# Mutating a nanobody against an HTH ArsR-type domain

The surface this nanobody covers on its target, an HTH arsR-type domain-containing protein, is built around a helix rich in arginine and asparagine, with basic strand residues alongside. All structures and binding outcomes here come from computer prediction, not measurement.

Target sequence: MLQKLFTSKTRVKLLTLFMMNPKREMYVREIARNTEENLNTIRRELANLEGIGLLKSERRGNLKYYVDR

Starting nanobody: QVQLVESGGGLVRTGGSLRLSCAASGSGASILITKWYRQAPGLQREWIATIIEGDPPVYASSVEGRFTGSRENEETVYLYLNNLEPEDTAVYYCEVEFKNDDEDYWGQGTQVTVSS

A model of the two together, with the target as the first chain:
Amino acid sequence: MLQKLFTSKTRVKLLTLFMMNPKREMYVREIARNTEENLNTIRRELANLEGIGLLKSERRGNLKYYVDR
Amino acid sequence: QVQLVESGGGLVRTGGSLRLSCAASGSGASILITKWYRQAPGLQREWIATIIEGDPPVYASSVEGRFTGSRENEETVYLYLNNLEPEDTAVYYCEVEFKNDDEDYWGQGTQVTVSS
Repeated sequence: MLQKLFTSKTRVKLLTLFMMNPKREMYVREIARNTEENLNTIRRELANLEGIGLLKSERRGNLKYYVDR
Repeated sequence: QVQLVESGGGLVRTGGSLRLSCAASGSGASILITKWYRQAPGLQREWIATIIEGDPPVYASSVEGRFTGSRENEETVYLYLNNLEPEDTAVYYCEVEFKNDDEDYWGQGTQVTVSS
């Protein structure tokens, strides 16, 4: 229950961020800053959203950015 | 220096199983996310699974039900490949994201070959 609530809150923030910024490529640190969530929480939820097909990621060097699919 | 080593590949018959390992060394940090990819000769690299500390894994439809990922500990993630088919022949790669780190790391891959 509690973990689901955290995921839902972070997921809503992420979906809102990408919905308000369509086709914007954002690095993980930028996403964490704009959502005011810690890096690990953001990385987990980004991985979940990419896995279900709502986001995609690409690498530039060793850094990853995300964009809506 | 951080090093990722994939291992556990090999030659197996159709219907067989293998356990792949993605092991980190030299980091001192704990693995948060492991993504598994594979690439067959002449094909594009294909994402197949994402293993997430604290959440259920996510799988591509091509492997769901046959492949299972698990986090063994802070430095090692396994991918169990079951009911292998010749179409699963590829080099398998892991890509790792460590806790509190915004960089991603990957290894050189391990060959899986499935014979008829």

Numbering runs sequentially along each chain, without an antibody scheme. Mutations are always in the binder, and each mutant is compared with the parent sequence, the best design so far.

At the outset, binder L32, I33 and I52 rest on the helix between target N40 and N48. Acidic residues in CDR3 pair with target R29, R43, R59 and K64.

## 1. V58I and Y105I

V58I with Y105I is predicted to be neutral for binding. In CDR2, the larger I58 keeps the contact with target G51 and reaches N48, while CDR3 position 105 only grazes target R59 with either side chain. Binder E53 loses its salt bridge to target R44 at no evident net cost. The parent sequence stays.

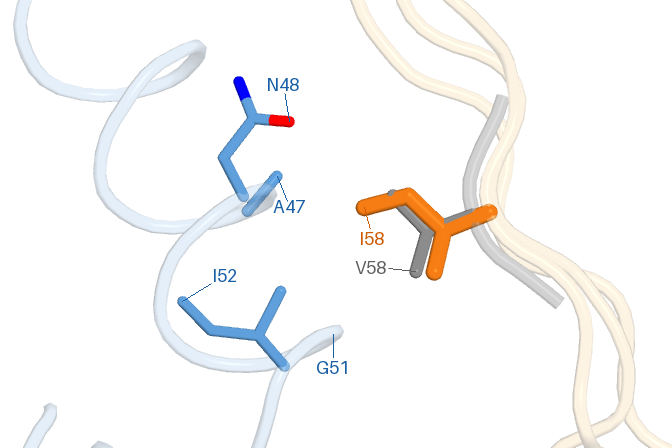
V58I near target A47, N48, G51 and I52, with the old side chain gray, the new one orange and target residues blue. Each close-up shows one of several predicted models, with close polar atoms joined by dashes; the text counts only contacts that most of the models share.

## 2. D55Q and D102E

With D55Q and D102E, predicted binding goes up. In CDR2, Q55 keeps the hydrogen bond to target N48 while shedding a charge. In CDR3, the longer E102 still pairs with target R29, adds packing on L39 and moves its backbone hydrogen bond from R43 to R59. Binder E95 loses its salt bridges to target R59 and K64. Either mutation could supply the gain, and both enter the parent sequence.

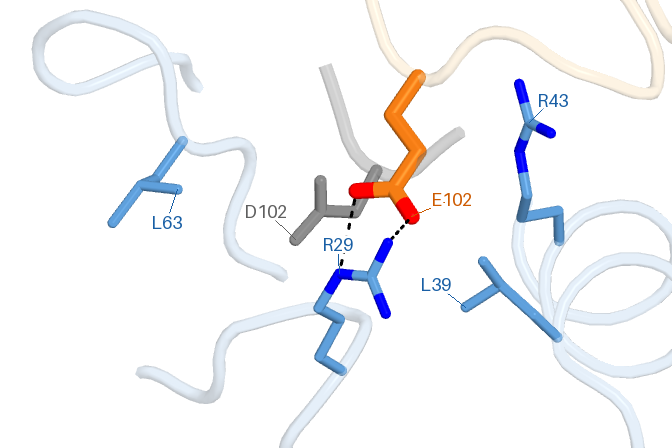
D102E with target R29, L39, R43 and L63.

## 3. I52V and F98Y

The I52V, F98Y mutant is classified as affinity-reducing in the prediction. Binder I52 in CDR2 lies across target R44, A47 and N48, but the shorter valine reaches only R44. CDR3 position 98 keeps its backbone hydrogen bond to target R43. Lost packing is the likelier cause, though it is not isolated, and neither mutation is kept.

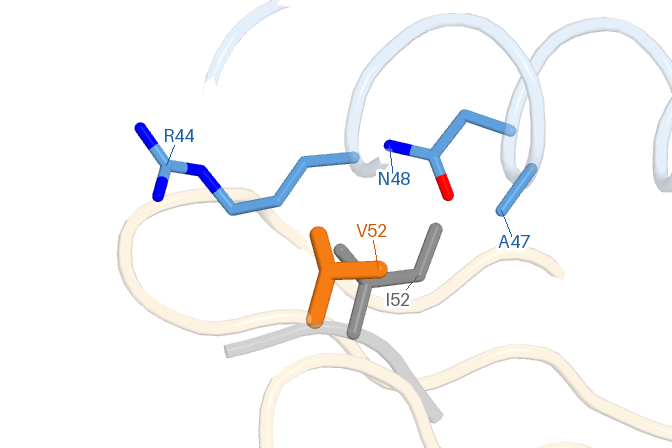
I52V beside target R44, A47 and N48.

## 4. L32A

With L32A, the modelled association with the target deteriorates sharply, and no reliable pose emerges. In the parent sequence, this CDR1 leucine nestles against target N40, R43 and R44. Arginine offers a hydrocarbon stem beneath its charged tip, and alanine is probably too short to cover it. Leucine stays.

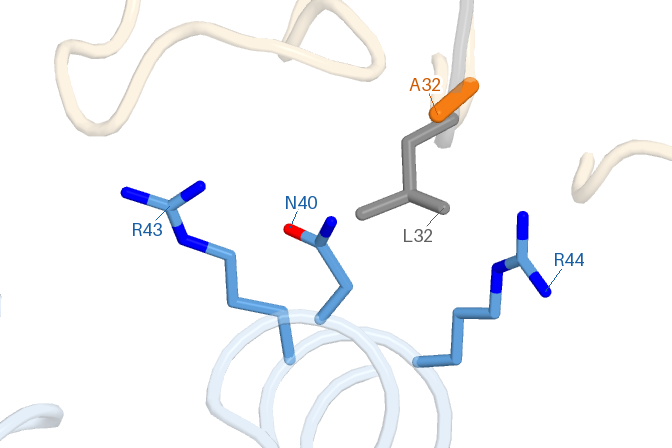
L32A among target N40, R43 and R44.

## 5. D104W

D104W is predicted to be strongly unfavorable for binding. The CDR3 aspartate forms salt bridges with target R59 and K64. Tryptophan spreads over R59, N62, L63 and K64 but cannot pair with their charges. Meanwhile, binder I33 and I52 leave target A47, and binder W47 leaves G51. Added bulk appears to unseat the binder from the helix, and the mutation is dropped.

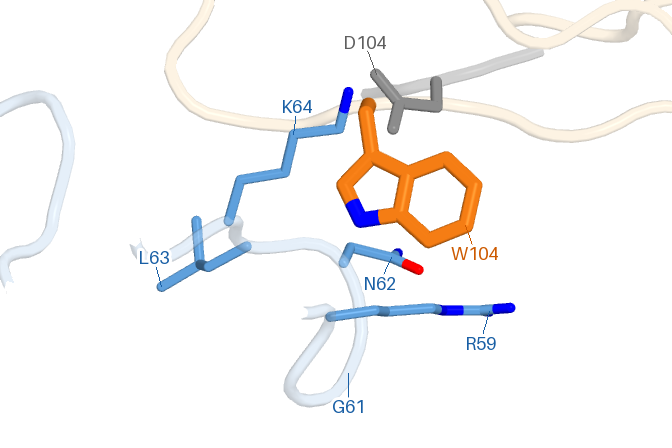
D104W against target R59, G61, N62, L63 and K64.

## 6. T50Y and E97R

Under T50Y and E97R, predicted binding falls steeply, leaving no dependable model of the complex. Binder E97 in CDR3 bridges target R43 and K64, so an arginine there would face like charges. In CDR2, T50 only brushes target A47, and tyrosine may not fit. Either could be responsible, and both are discarded.

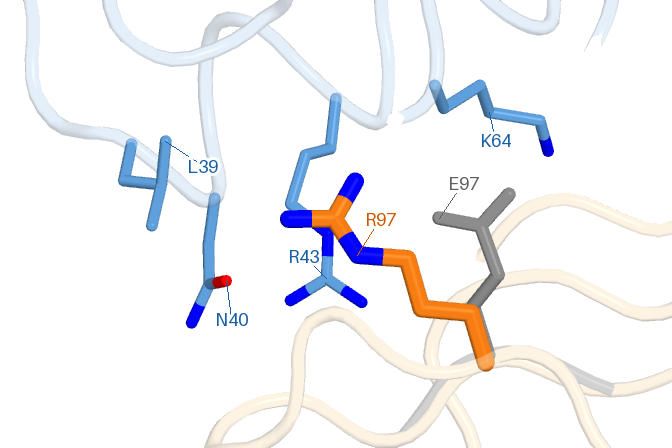
E97R laid onto the parent's pose, with target L39, N40, R43 and K64.

## 7. L32D and K99L

The prediction classes L32D with K99L as strongly affinity-reducing. D32 gains a salt bridge to target R44 but abandons N40 and R43. In CDR3, L99 touches target N40 and loses the backbone hydrogen bond to R43. Binder I52 also slips off target A47 and N48. As with alanine, the loss of leucine's packing at position 32 is a plausible cause, though K99L may contribute. The parent sequence stands.

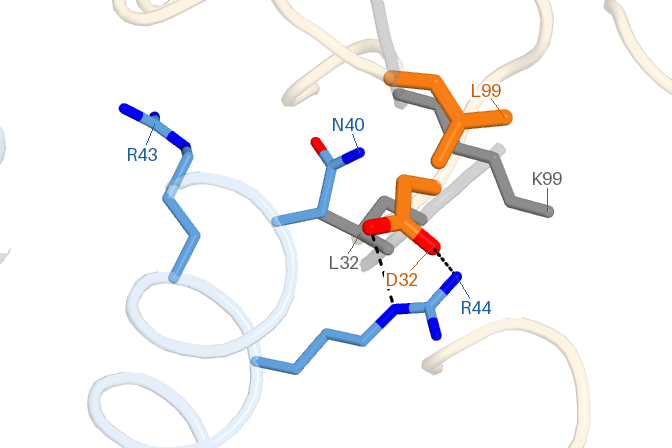
L32D and K99L near target N40, R43 and R44.

## 8. I33Y and E97Q

With I33Y and E97Q, the computed association seems to deteriorate severely, and the binder cannot be placed with confidence. Tyrosine may crowd the spot where I33 of CDR1 meets target R43 and A47. Glutamine keeps glutamate's shape but lacks the charge that pairs with target R43 and K64. The effects cannot be separated, and neither mutation is retained.

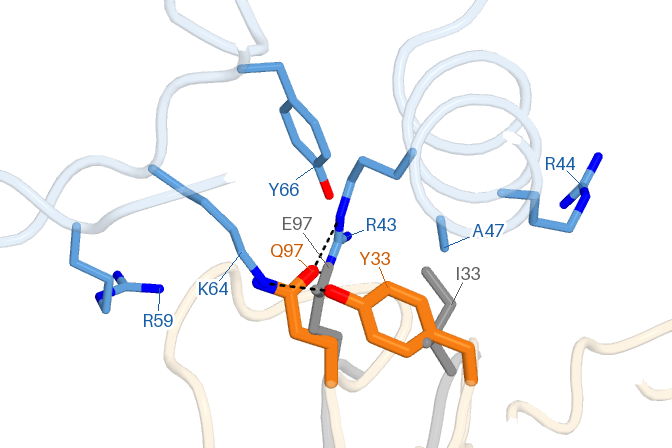
I33Y and E97Q with target R43, R44, A47, R59, K64 and Y66.

## 9. I33E

I33E alone is highly unfavorable for predicted binding, again yielding no trustworthy pose. An acid might seem suited to the neighborhood of target R43, but isoleucine also covers the methyl group of target A47. This spot apparently needs compact nonpolar packing, so I33 remains.

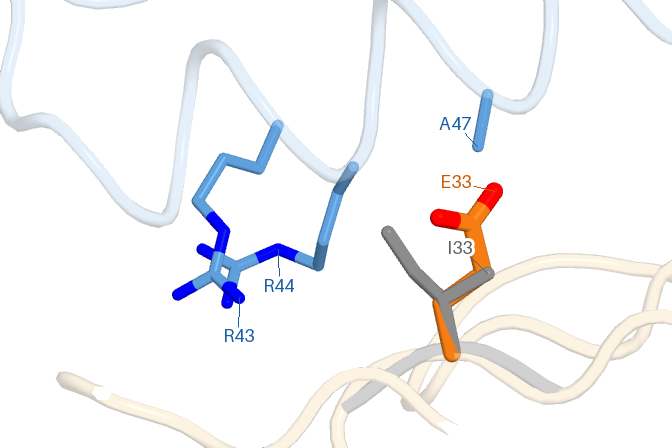
I33E laid onto the parent's pose, beside target R43, R44 and A47.

## 10. G54D

What G54D does to predicted binding is raise it. Neither glycine nor aspartate makes a lasting target contact from this CDR2 position. Its neighbor Q55, however, now leans on target R44 and hydrogen-bonds to E45. The benefit may therefore be indirect, through the shape of the loop. D54 joins the parent sequence.

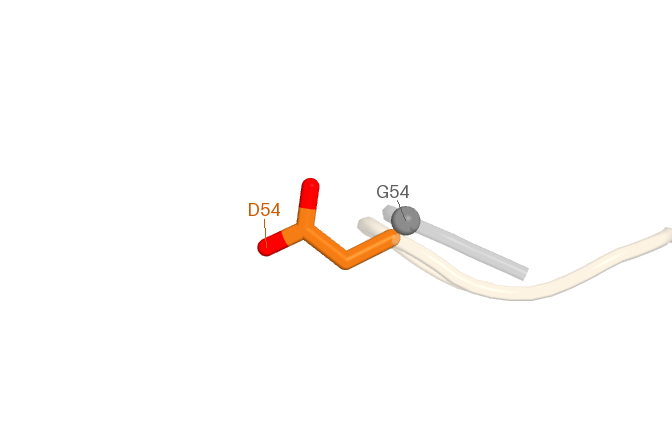
G54D, with no target residue close enough to be drawn.

## 11. E53Q and F98L

The E53Q, F98L mutant is classified as affinity-neutral by prediction. Q53 gives up the salt bridge to target R44, and binder Q55 stops packing there. L98 preserves the hydrogen bond to target R43, which uses the backbone and needs no aromatic ring. As in the first mutant, the E53 salt bridge looks dispensable. The parent sequence is unchanged.

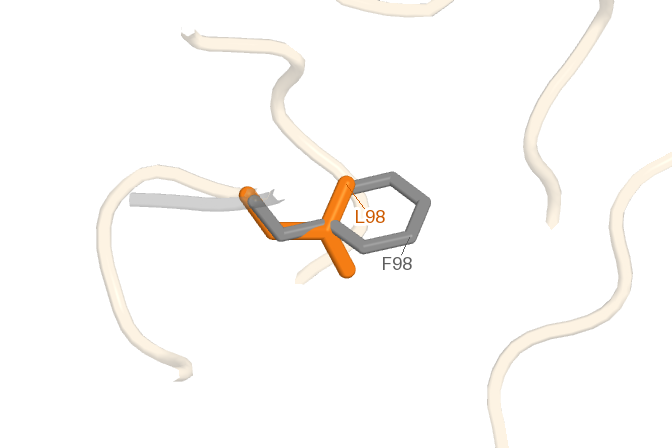
F98L, with no target residue near enough to show.

## 12. I52H and Q55K

With I52H and Q55K, the predicted association weakens drastically, and no convincing pose is found. Histidine puts a polar ring where isoleucine covers target R44, A47 and N48. Lysine could pair with target E45, but it also brings positive charge toward R44. Either might disrupt CDR2, and both are set aside.

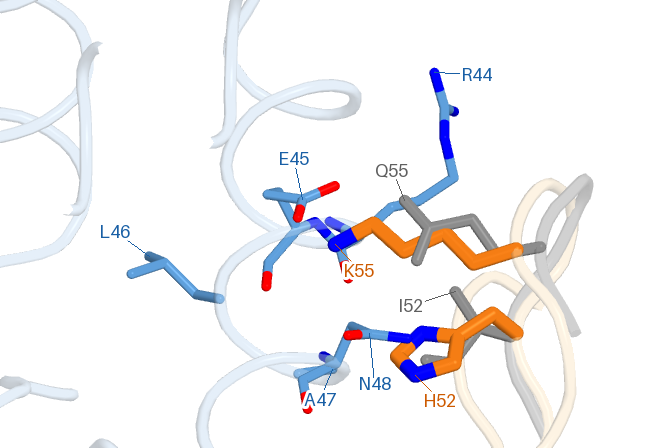
I52H and Q55K laid onto the parent's pose, with target R44, E45, L46, A47 and N48.

## 13. A29S and Q55Y

A29S with Q55Y is predicted to be favorable for binding. CDR1 position 29 has no persistent target contact before or after. Y55 lies across target T7, R44, E45 and N48, keeping the hydrogen bond to E45 while losing the one to N48. A broad ring with a polar tip plausibly suits this patch, although A29S may play a part. Both pass into the parent sequence.

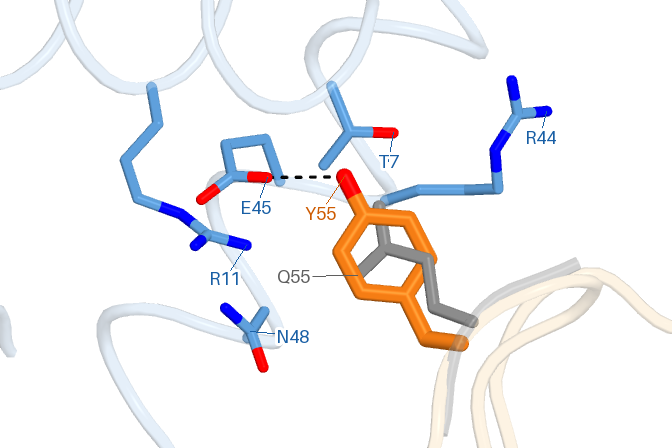
Q55Y with target T7, R11, R44, E45 and N48.

## 14. T50W and Y55L

Given T50W and Y55L, predicted binding goes down steeply. L55 touches the same target residues as tyrosine but cannot hydrogen-bond to E45. W50 presses on target A47, E50 and G51, while binder I33 loses contact with target R43. Both the missing hydroxyl and crowding by tryptophan may matter, and the mutant is rejected.

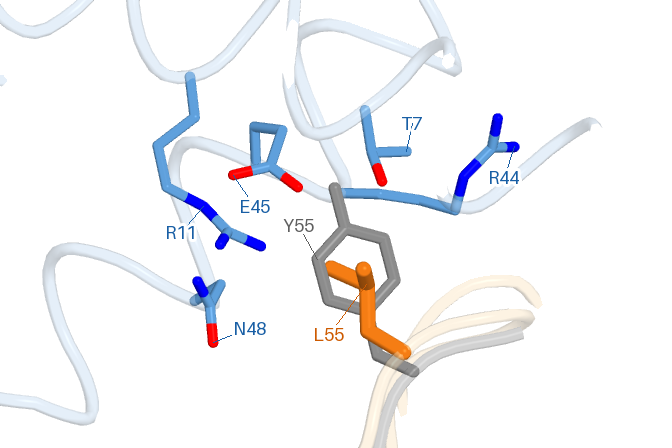
Y55L with target T7, R11, R44, E45 and N48.

## 15. E102D and E103H

The predicted classification for E102D with E103H is affinity-neutral. D102 loses packing on target R29 and L39 but keeps the R29 salt bridge and the backbone hydrogen bond to R59. Position 103 stays at the fringe, near target R59. Either acid seems adequate at 102, hinting that D55Q drove the second mutant's gain. The parent sequence keeps both glutamates.

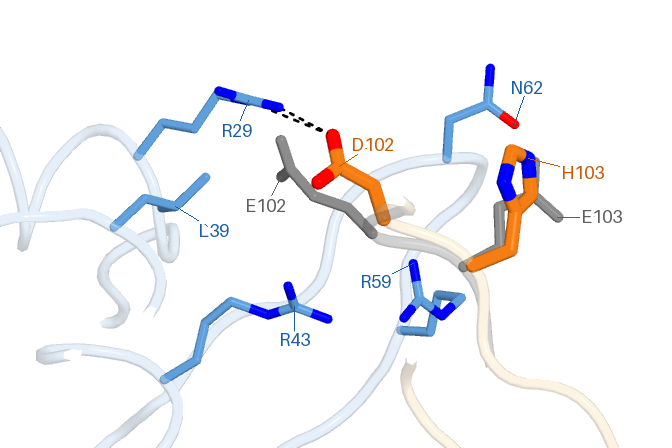
E102D and E103H near target R29, L39, R43, R59 and N62.

## 16. Y55D and K99E

With Y55D and K99E, the modelled association seems to deteriorate greatly. D55 regains the hydrogen bond to target N48, but forfeits the ring's packing and sits close to the like charge of target E45. E99 keeps lysine's backbone hydrogen bonds to target N40 and R43, and binder E53 loses its salt bridge to target R44. Position 55 is the likelier cause, and neither mutation is adopted.

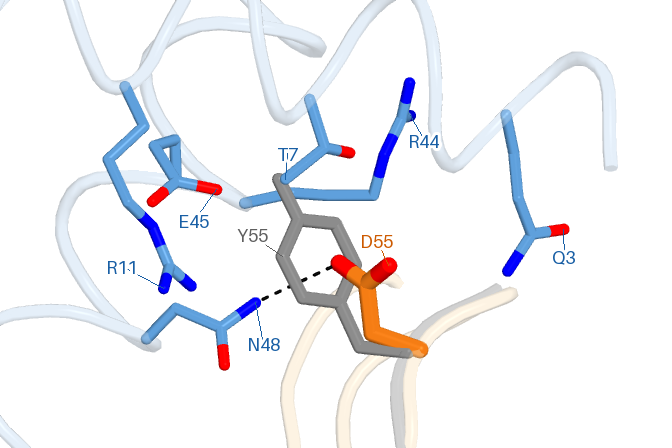
Y55D with target Q3, T7, R11, R44, E45 and N48.

## The resulting design

The best design is mutant 13, which differs from the start by A29S, G54D, D55Y and D102E. Its interface is modelled with confidence, and it is predicted to bind far better than the starting nanobody.

Final sequence: QVQLVESGGGLVRTGGSLRLSCAASGSGSSILITKWYRQAPGLQREWIATIIEDYPPVYASSVEGRFTGSRENEETVYLYLNNLEPEDTAVYYCEVEFKNDEEDYWGQGTQVTVSS

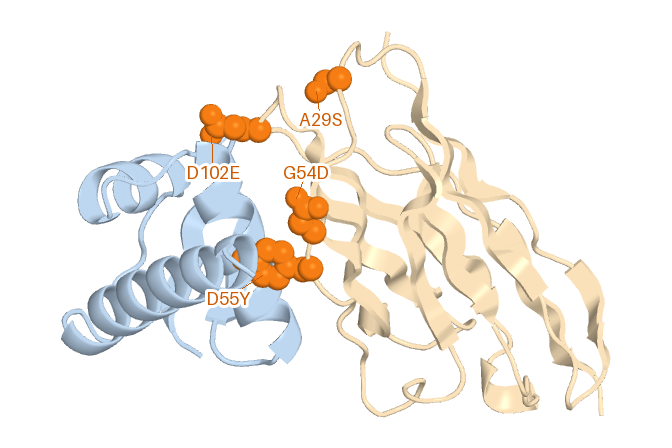
The final complex, with the target pale blue, the binder pale orange and side chains that differ from the start as orange spheres.

## What the target wants

The predictions favor aliphatic side chains on the target helix from N40 to N48: leucine at binder position 32 and isoleucine at 33 and 52. Beside them, they favor tyrosine at 55, reaching target T7 and E45, and aspartate over glycine at 54.

On the basic flank, they favor acids in CDR3: E97 for target R43 and K64, D104 for R59 and K64, and either acid at 102 for R29. The evidence for E97 comes only from paired mutations. Binder positions 53, 58, 98, 103 and 105 appear tolerant of the changes tried.

The predictions argue against shortening the aliphatic residues or making them polar, even when a salt bridge results. They also disfavor trading D104 for bulk and, less certainly, large rings at 50 or a charge at 55.